# Mutating an antibody Fv against a VbhA family antitoxin

The target is an antitoxin VbhA family protein from Deinococcus: MTVALHGSTLPDTERQRRQKAVNTARASVRLEGFVLDEFVEGLYAQYVCGELELAEVVAQVQQYARRSA

The starting Fv, with each chain numbered sequentially (H: marks heavy-chain residues, L: marks light-chain residues, and target residues have no prefix): VH: QVQLVQSGAEVKKPGSSVKVSCKASGGSFSNAIINWVRQAPGQGLEWMGGILVVDNETNYAQKFQGRVTITADKSTSTAYMELSSLRSEDTAVYYCARRPLTLDPTDFAFDVWGQGTTVTVSS VL: QSVLTQPPSASGTPGQRVTISCSGSSSNIGGYYVNWYQQLPGTAPKLLIYDSNKRPSGVPDRFSGSKSGTSASLAISGLQSEDEADYYCAAVDVSLSGHVFGGGIKLTVL

Modelled complex:
């Protein structure tokens, strides 16, 4: 896997763990009748690649939600 | 620690509407689905609907479609449920409950509940 | 009438084990996790079991959950008087695209 120059030196096992977590979250939300939008999906992709950590994802979701008021 | 605090009890006449608030504190409001569940006197729990706060997407149980509106105000970390065309059988305790939207979610679980809001519909 | 079926009541004596059942279908319990909520008299529900068999922090290990096929069970060992409450099973139902609850079971500790 090609790792992004800044923000990704994740071992493959950690990247796979993060991908599974994102896939589970997406599937759960869909079963509850919701579809995550493109911006949130983009943040999740950055988390999987190691560009963002979980706290940064949470913070950016909050900022995004405020703009969408 | 996350808390959900709901607005006070309401007494309503048939045909009117009620709007119940649910204010979150001590945790992320925008990384959650806020669900609404009601309980008529002596009865069980009944899911009414929820809101994915991050993008204001709503999903309503079929029974309440057309009568319920769920909204969120992200600036005050407050969700609202409005039920219109009230009938006596809408007399119930109304709860809000949080389902966290994190990357390590507890699948479908409502981990925090509000204290409940009693709505009485009578003539 | 609830989508998930629970008996309306159960009873036990202090120190004994009681098992509370919940029956669903392939569209809910058969395919997805089950959660359990405890509702003490006059209070809001509280999450008791998540992901079919996991306990949140602060829930004693005498509470356990399991599922098999389209049915789920909550077991309470070492029954205590404070366990007297209503117990609800819950799941997502894919055909309804939403959450479903059992009708609740009133547990009496004699």
């Amino acid at each position: 896997m090609t790792v992004a120059l800044h923000g990704s030196t994740l071992p493959d096992t950690e990247r796979q763990r993060r991908q599974k977590a994102v896939n589970t979250a997406r599937a759960s939300v869909r079963l509850e009748g919701f579809v995550l939008d493109e911006f949130v999906e983009g943040l999740y992709a950055q988390y999987v690649c190691g560009e963002l950590e979980l706290a940064e994802v949470v913070a950016q979701v909050q900022q995004y939600a405020r703009r969408s008021a | 620690q996350v808390q959900l605090v709901q607005s006070g009890a309401e007494v309503k006449k048939p045909g009117s509407s009620v709007k119940v608030s649910c204010k979150a504190s001590g945790g992320s409001f925008s990384n959650a689905i806020i669900n609404w569940v009601r309980q008529a006197p002596g009865q069980g729990l009944e899911w009414m609907g929820g809101i994915l706060v991050v993008d204001n997407e709503t999903n309503y149980a079929q029974k309440f479609q057309g009568r319920v509106t769920i909204t969120a105000d992200k600036s005050t970390s407050t969700a609202y449920m409005e039920l219109s065309s009230l009938r006596s059988e809408d007399t119930a305790v109304y709860y809000c409950a949080r389902r966290p939207l994190t990357l390590d979610p507890t699948d479908f679980a409502f981990d925090v509940w509000g204290q409940g809001t009693t709505v009485t519909v009578s003539s | 009438q609830s989508v998930l079926t629970q008996p309306p009541s159960a009873s036990g004596t202090p120190g004994q084990r009681v098992t509370i059942s919940c029956s669903g279908s392939s569209s809910n319990i058969g395919g997805y996790y089950v959660n359990w909520y405890q509702q003490l008299p006059g209070t809001a529900p509280k999450l008791l079991i998540y992901d079919s068999n996991k306990r949140p922090s602060g829930v004693p290990d005498r509470f356990s959950g399991s599922k098999s096929g389209t049915s789920a069970s909550l077991a309470i060992s070492g029954l205590q008087s404070e366990d007297e409450a209503d117990y609800y099973c819950a799941a997502v139902d894919v055909s309804l695209s939403g959450h479903v609850f059992g009708g609740g079971i009133k547990l009496t500790v004699l």

All structures and binding outcomes here come from computational prediction, and none has been measured.

Variant 1. The H:Arg99→Tyr variant is predicted to lose affinity relative to the starting design, which serves as the reference until a variant outranks it. In CDR-H3, the arginine lies against the target's Glu32 and forms a salt bridge with it. Tyrosine still touches Glu32 and hydrogen-bonds to it, but offers no positive charge. Neighbouring contacts shift too: H:Leu101 reaches Val29 and Tyr44, while H:Asp107 lets go of Ser28 and H:Phe108 leaves Leu31. The cost in this background may come from the missing charge, the rearranged loop, or both.

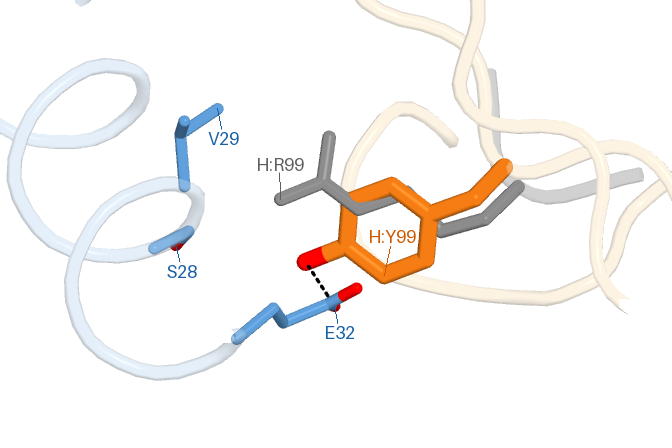
H:Arg99→Tyr beside Ser28, Val29 and Glu32, with the old side chain in gray, the new one in orange and target residues in blue. The close-ups each come from a single predicted structure, whose polar contacts are dashed; the text goes by what most predictions agree on, which may be fewer bonds.

Variant 2. After H:Leu101→Ala + L:Ser97→Lys, the binder is expected to show a large loss in affinity. In the reference, the CDR-H3 leucine rests on Leu36, while the CDR-L3 serine only grazes Leu31, Glu32 and Gly33. The variant cannot be placed reliably on the target, so its contacts are unknown. Removing a hydrophobic contact and crowding in a long, charged side chain are both possible causes.

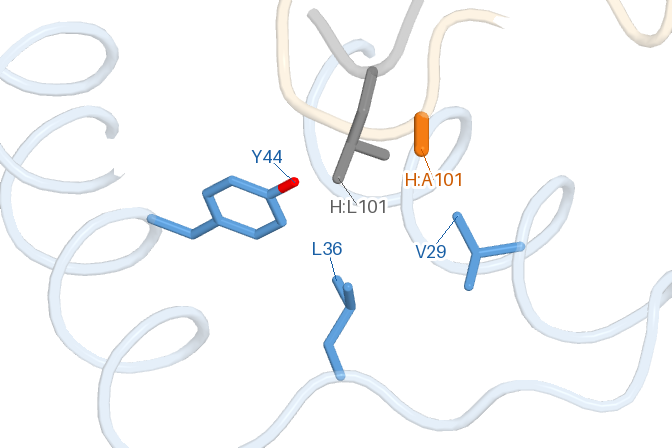
H:Leu101→Ala with target residues Val29, Leu36 and Tyr44.

Variant 3. Should H:Glu57→Val + L:His99→Asn be made, recognition of the target is predicted to deteriorate. Valine keeps the CDR-H2 contact with Phe34, but its nonpolar side chain cannot replace the glutamate's hydrogen bond to the Val35 backbone. In CDR-L3, asparagine touches and hydrogen-bonds to Glu32 as histidine does. Elsewhere, H:Arg99 replaces H:Asp107 as the partner of Ser28, and H:Phe108 withdraws from Leu31 and Glu32. The loss cannot be assigned to either mutation alone.

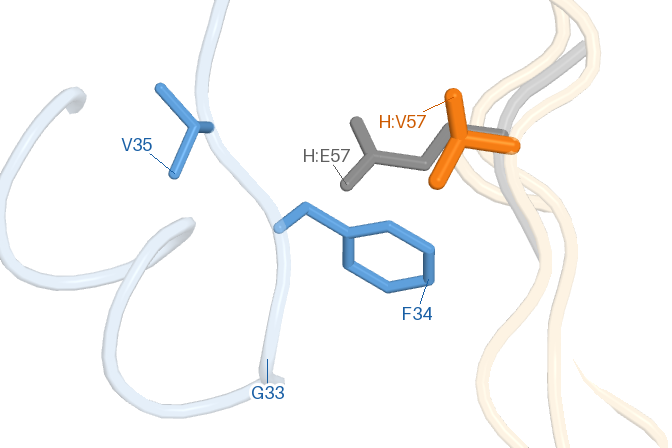
H:Glu57→Val with target residues Gly33, Phe34 and Val35.

Variant 4. By the model's reckoning, the H:Glu57→Gln variant is a stronger binder than the reference. Glutamine preserves both the packing against Phe34 and the hydrogen bond to the Val35 backbone, although the bond from H:Ser28 to Gln62 disappears. No new contact explains the gain. A reasonable inference is that a neutral amide of the same shape sits more comfortably than a carboxylate beside a target segment that carries Glu32 and Asp37. This variant becomes the reference.

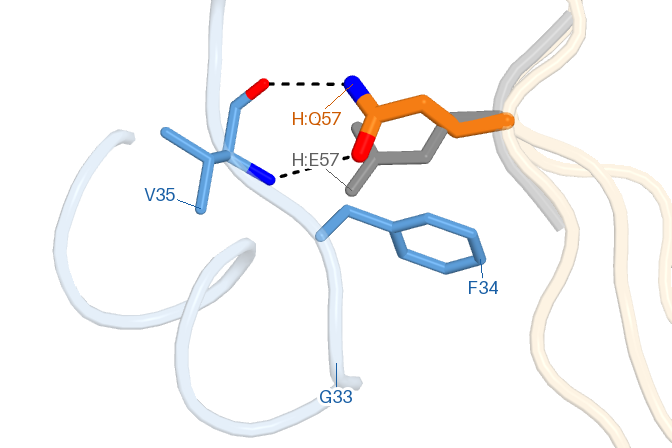
H:Glu57→Gln with target residues Gly33, Phe34 and Val35.

Variant 5. When H:Arg99→Ser + L:Val92→Tyr is introduced into the reference, predicted binding declines. The short serine gives up the Glu32 salt bridge and makes no lasting contact with the target. In CDR-L3, tyrosine keeps valine's contact with Leu31, hydrogen-bonds to that residue's backbone and extends to Glu32, against which L:His99 no longer packs. The added contacts apparently fail to repay what is lost around Glu32, and the reference stands.

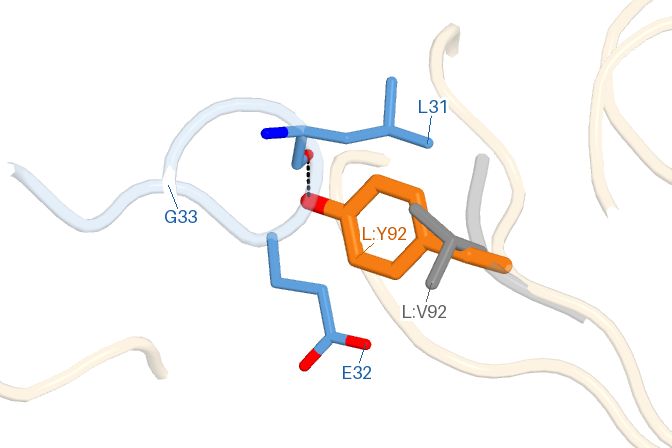
L:Val92→Tyr with target residues Leu31, Glu32 and Gly33.

Variant 6. The H:Leu103→Ala + L:Tyr32→His variant loses a great deal of predicted affinity. The CDR-H3 leucine sits in a hydrophobic patch formed by Val22, Tyr44, Tyr47 and Leu54 on the target's helices. Alanine reaches only Val22 and Tyr47. In CDR-L1, histidine retains the tyrosine's contact with Leu31. An underfilled patch is the more obvious explanation, although the smaller, more polar ring beside Leu31 may contribute.

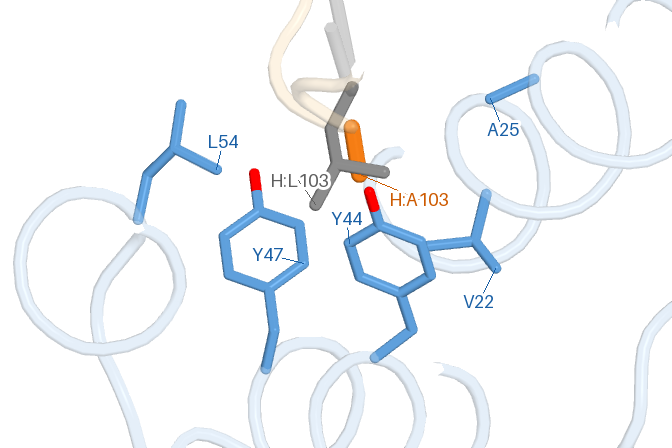
H:Leu103→Ala with target residues Val22, Ala25, Tyr44, Tyr47 and Leu54.

Variant 7. After H:Arg99→Tyr + H:Pro105→Gln, the binder is expected to show roughly the affinity of the reference. Tyrosine now leans on Ser28 instead of engaging Glu32, and neither residue at H:105, also in CDR-H3, holds a contact. Hydrogen bonds appear from H:Ser28 to Gln62 and from H:Asn31 to the Val58 backbone. Set beside variant 1, this suggests that losing the salt bridge can be offset, perhaps by removing the rigid proline or by having H:Gln57 present. Neither mutation is kept.

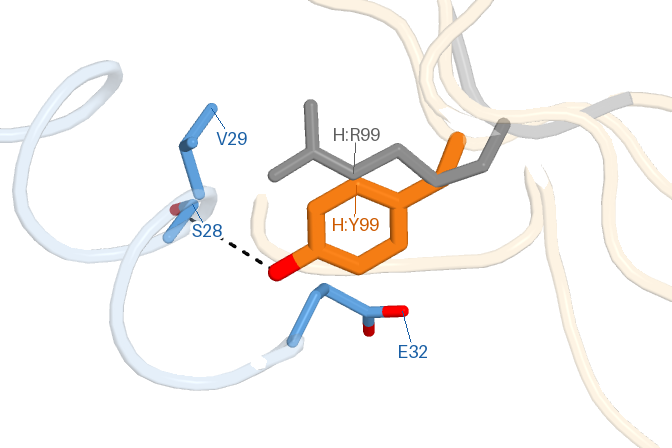
H:Arg99→Tyr with target residues Ser28, Val29 and Glu32.

Variant 8. Should L:Val94→Ser be made, recognition is predicted to continue about unaltered. The CDR-L3 valine rests against Leu31, whereas serine only brushes it, and the bond from H:Ser28 to Gln62 returns. This hydrophobic contact seems dispensable, possibly because L:Tyr32 and L:Val92 also cover Leu31. The reference is unchanged.

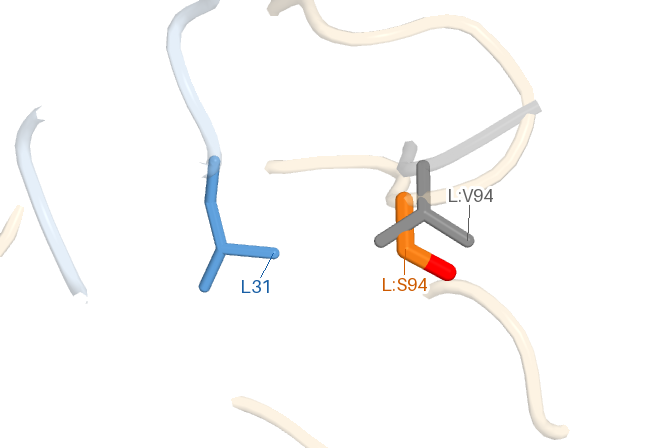
L:Val94→Ser with target residue Leu31.

Variant 9. By the model's reckoning, H:Thr106→Glu + L:Val94→Ser makes a stronger binder than the reference. The serine again only skims Leu31, and neither threonine nor glutamate at H:106 in CDR-H3 steadily touches the target. Nearby, H:Phe108 gains Ala25 and L:Tyr32 hydrogen-bonds to Ser28, while L:His99 loses its bond to Glu32. Because the serine alone is neutral in variant 8, the glutamate appears to make the difference, at least in its company, perhaps by adjusting how the loop sits. Both mutations enter the reference.

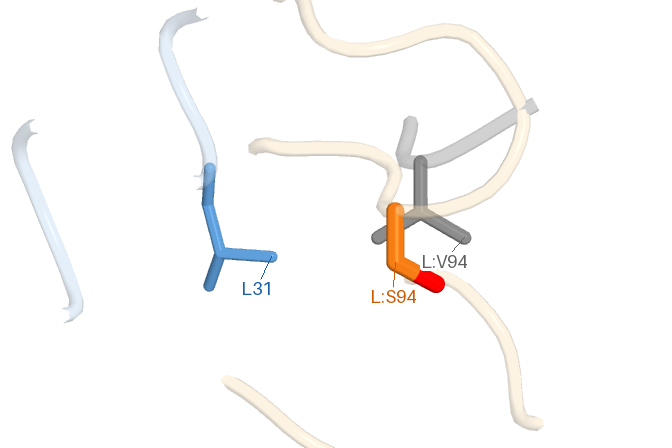
L:Val94→Ser beside the target's Leu31.

Variant 10. When H:Asn56→Asp + H:Leu103→Phe is introduced, predicted binding improves. Phenylalanine keeps the leucine's contacts with Val22, Tyr44, Tyr47 and Leu54 and adds Ala21 and Ala25. In CDR-H2, the asparagine scarcely reaches Ala69, and aspartate has no stable partner. Hydrogen bonds to Gln62, Ser28 and the Ala65 backbone are lost elsewhere. Fuller coverage of the hydrophobic patch by a broad aromatic ring plausibly outweighs them, though the aspartate's share is untested. The pair is carried forward as the new reference.

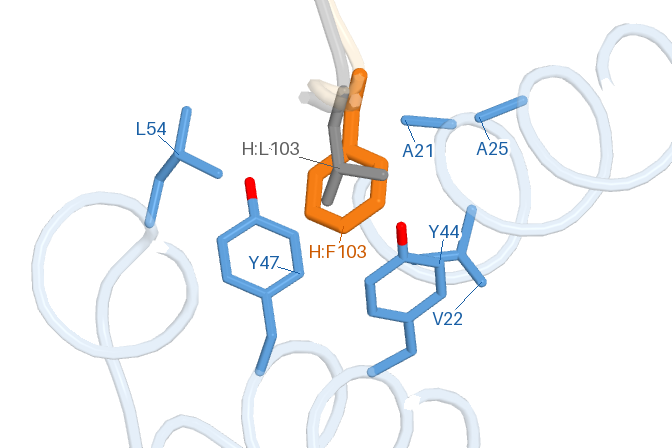
H:Leu103→Phe with target residues Ala21, Val22, Ala25, Tyr44, Tyr47 and Leu54.

Variant 11. The H:Gly50→Phe + H:Arg99→Lys variant suffers a large loss of predicted affinity. The CDR-H2 glycine lies just within reach of Phe34, and the arginine now hydrogen-bonds to Ser28 as well as pairing with Glu32. No trustworthy arrangement emerges for the variant, so any explanation is tentative. A ring may not fit where glycine has no side chain, and lysine keeps the charge but lacks arginine's reach and hydrogen-bonding geometry.

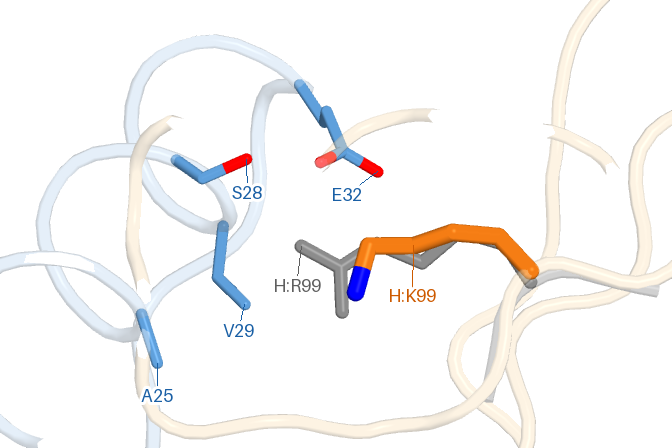
H:Arg99→Lys, laid onto the reference pose, with target residues Ala25, Ser28, Val29 and Glu32.

Variant 12. After H:Ile33→Met + H:Gly50→Leu, the binder is expected to show a steep drop in affinity. In CDR-H1, methionine keeps isoleucine's contact with Phe34 and adds Val29 and Glu32, while the new leucine presses on Glu32 and Phe34. Further off, H:Phe103 trades Ala25 for Val57, and L:Tyr33 loses a hydrogen bond to Ser28. More contact need not mean a better fit: the extra bulk may push the target out of its preferred position.

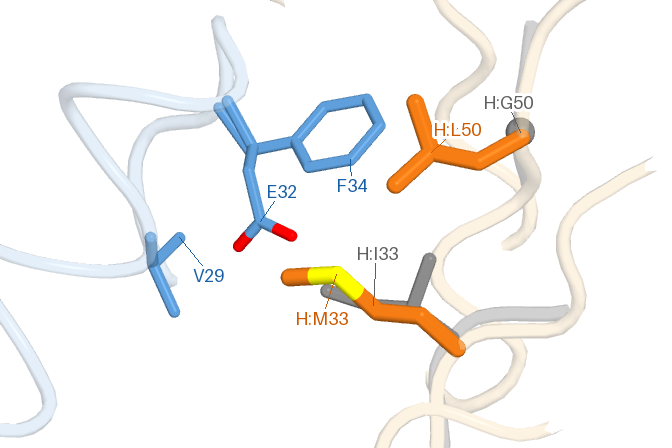
H:Ile33→Met + H:Gly50→Leu with target residues Val29, Glu32 and Phe34.

Variant 13. Should H:Thr58→Glu + H:Phe103→Leu be made, recognition is predicted to deteriorate. Position H:58 in CDR-H2 only grazes Phe34 with either side chain. Restoring leucine at H:103 surrenders Ala21 and Ala25, mirroring variant 10. Together the two variants support a preference for the larger ring, although neither isolates it, and the added negative charge could also matter here.

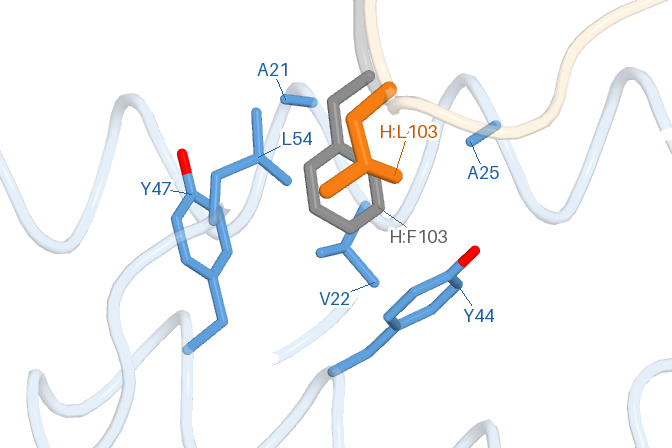
H:Phe103→Leu with target residues Ala21, Val22, Ala25, Tyr44, Tyr47 and Leu54.

Variant 14. By the model's reckoning, the H:Gln57→Lys + L:Gly98→Arg variant is about as good a binder as the reference. Lysine loses the bond to Val35 and most of the contact with Phe34. In CDR-L3, arginine keeps glycine's hydrogen bond with Leu31, which runs between backbones and needs no particular side chain. L:His99 also regains its bond to Glu32. That bond, or added positive charge near an acidic segment, may balance the losses. The pair is not adopted.

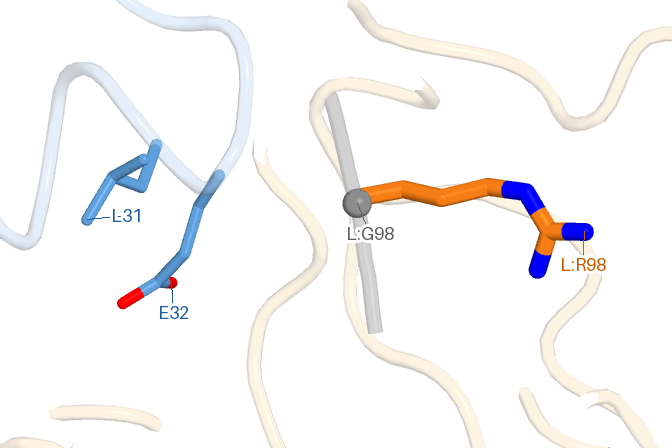
L:Gly98→Arg with target residues Leu31 and Glu32.

Variant 15. When H:Gly50→Tyr + L:Tyr32→Ile is introduced, predicted binding declines sharply. In the reference, the glycine is close to Phe34 and the light-chain tyrosine covers Leu31. The variant's placement is too uncertain to read contacts from. As in variants 11 and 12, a bulky residue at H:50 accompanies a large loss, which suggests a lack of room, although each case includes a second mutation.

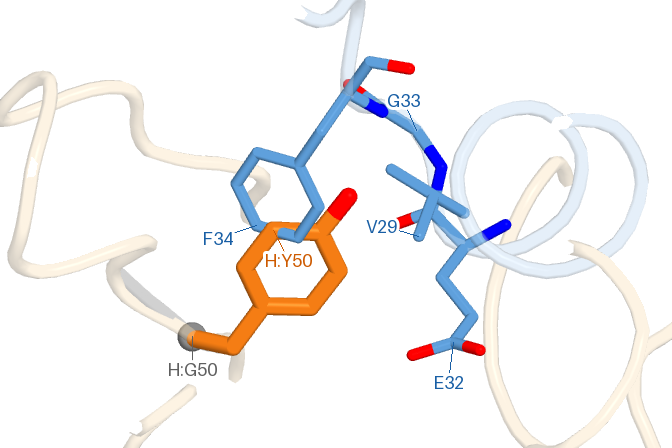
H:Gly50→Tyr, laid onto the reference pose, with target residues Val29, Glu32, Gly33 and Phe34.

Variant 16. The H:Ile33→Met + H:Gln57→Met variant is predicted to lose affinity. Both methionines maintain contact with Phe34, and the one at H:33 also reaches Val29. The one at H:57 cannot reproduce glutamine's hydrogen bond to Val35, and unlike lysine it brings no charge that might compensate. The loss is milder than in variant 12, which shares H:Met33, adding to the suspicion that bulk at H:50 is costly.

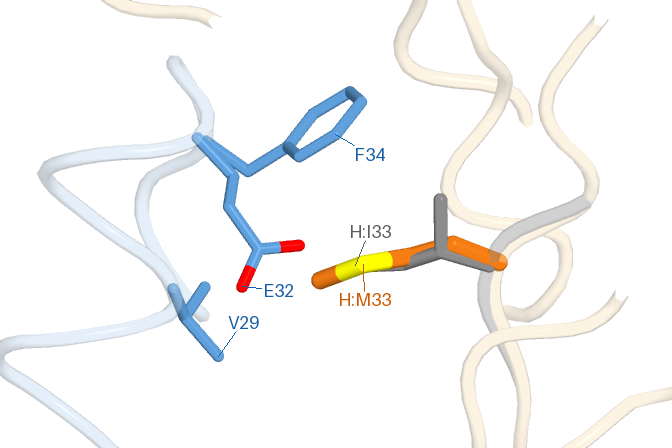
H:Ile33→Met with target residues Val29, Glu32 and Phe34.

Variant 17. After H:Asn59→Ser + H:Phe108→His, the binder is expected to show much lower affinity than the reference. In CDR-H2, serine preserves asparagine's hydrogen bond to the Glu32 backbone and its contact with Phe34. In CDR-H3, phenylalanine lies along a target helix at Thr24, Ala25 and Ser28, whereas histidine meets only Ser28. The smaller, more polar ring probably covers this surface poorly, though a cost from the serine cannot be excluded.

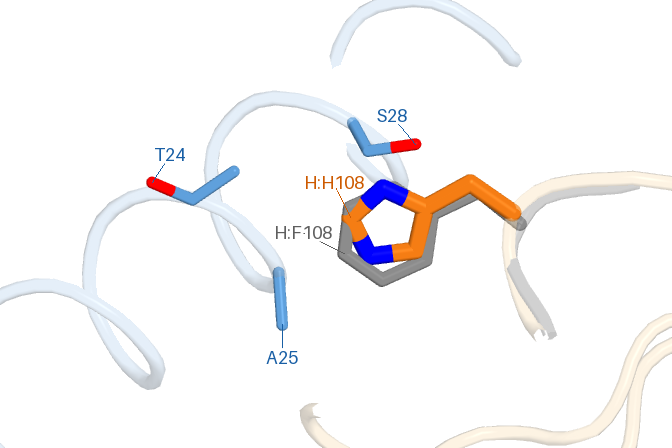
H:Phe108→His with target residues Thr24, Ala25 and Ser28.

Variant 18. Should H:Asp55→Asn + H:Arg99→Ile be made, recognition is predicted to deteriorate. Asparagine removes a CDR-H2 negative charge that sits close to Asp37, which ought to ease repulsion. Isoleucine, however, hardly reaches Glu32 and forfeits both the salt bridge and the hydrogen bond to Ser28. The bonds from L:Tyr33 to Ser28 and from L:Gly98 to Leu31 vanish too. Disruption of this polar network may hide any benefit from the asparagine, and neither mutation is kept.

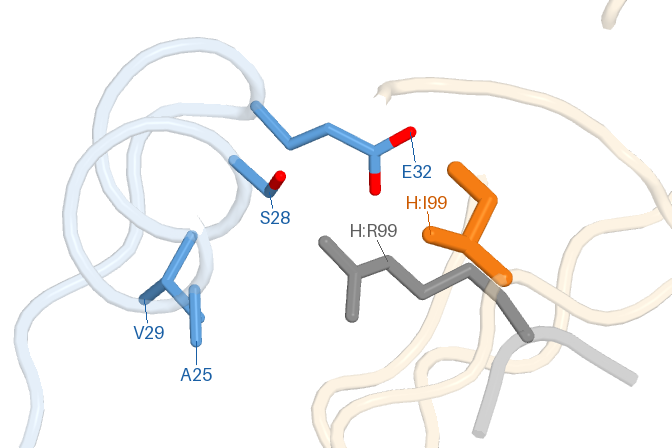
H:Arg99→Ile with target residues Ala25, Ser28, Val29 and Glu32.

The best design overall is variant 10, which carries H:Asn56→Asp + H:Glu57→Gln + H:Leu103→Phe + H:Thr106→Glu + L:Val94→Ser. It is predicted to bind far better than the starting design, and its interface is modelled with confidence.

Its sequence is: VH: QVQLVQSGAEVKKPGSSVKVSCKASGGSFSNAIINWVRQAPGQGLEWMGGILVVDDQTNYAQKFQGRVTITADKSTSTAYMELSSLRSEDTAVYYCARRPLTFDPEDFAFDVWGQGTTVTVSS VL: QSVLTQPPSASGTPGQRVTISCSGSSSNIGGYYVNWYQQLPGTAPKLLIYDSNKRPSGVPDRFSGSKSGTSASLAISGLQSEDEADYYCAAVDSSLSGHVFGGGIKLTVL

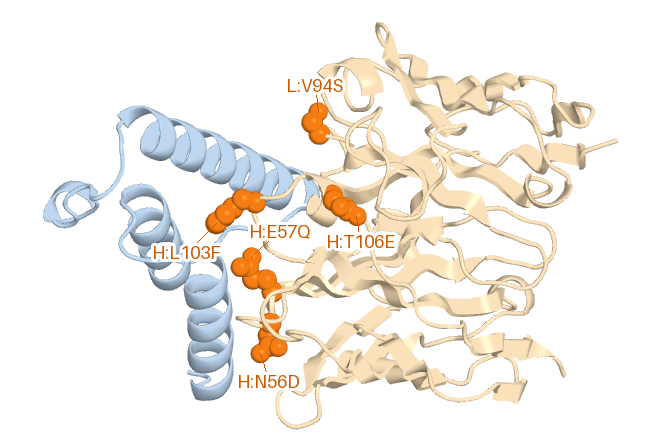
The whole final complex, with the target in pale blue, the binder in pale orange and the side chains that differ from the start as orange spheres.

Against this target, the predictions favor large hydrophobic side chains where CDR-H3 meets the helices. Phenylalanine at H:103 spans Ala21, Val22, Ala25, Tyr44, Tyr47 and Leu54, and phenylalanine at H:108 covers Thr24, Ala25 and Ser28. Further packing comes from H:Ile33 and H:Leu52 around Phe34, from L:Tyr32 and L:Val92 around Leu31, and from H:Asn31 and H:Val54 around Val61.

Along the stretch from Ser28 to Val35, they favor well-placed polar groups. Arginine at H:99 serves both Ser28 and Glu32, and no variant that replaces it comes out ahead, though one draws level. At H:57, neutral glutamine is preferred to glutamate and still reaches the Val35 backbone. Glutamate at H:106 seems to help without a steady contact of its own.

The predictions argue against bulk at H:50, smaller side chains at H:103 or H:108, and acidic or purely nonpolar residues at H:57. Most of these cautions rest on paired mutations, so they are best read as tendencies. The favored binder fills the hydrophobic patch, gives Glu32 a positive partner and avoids crowding Phe34.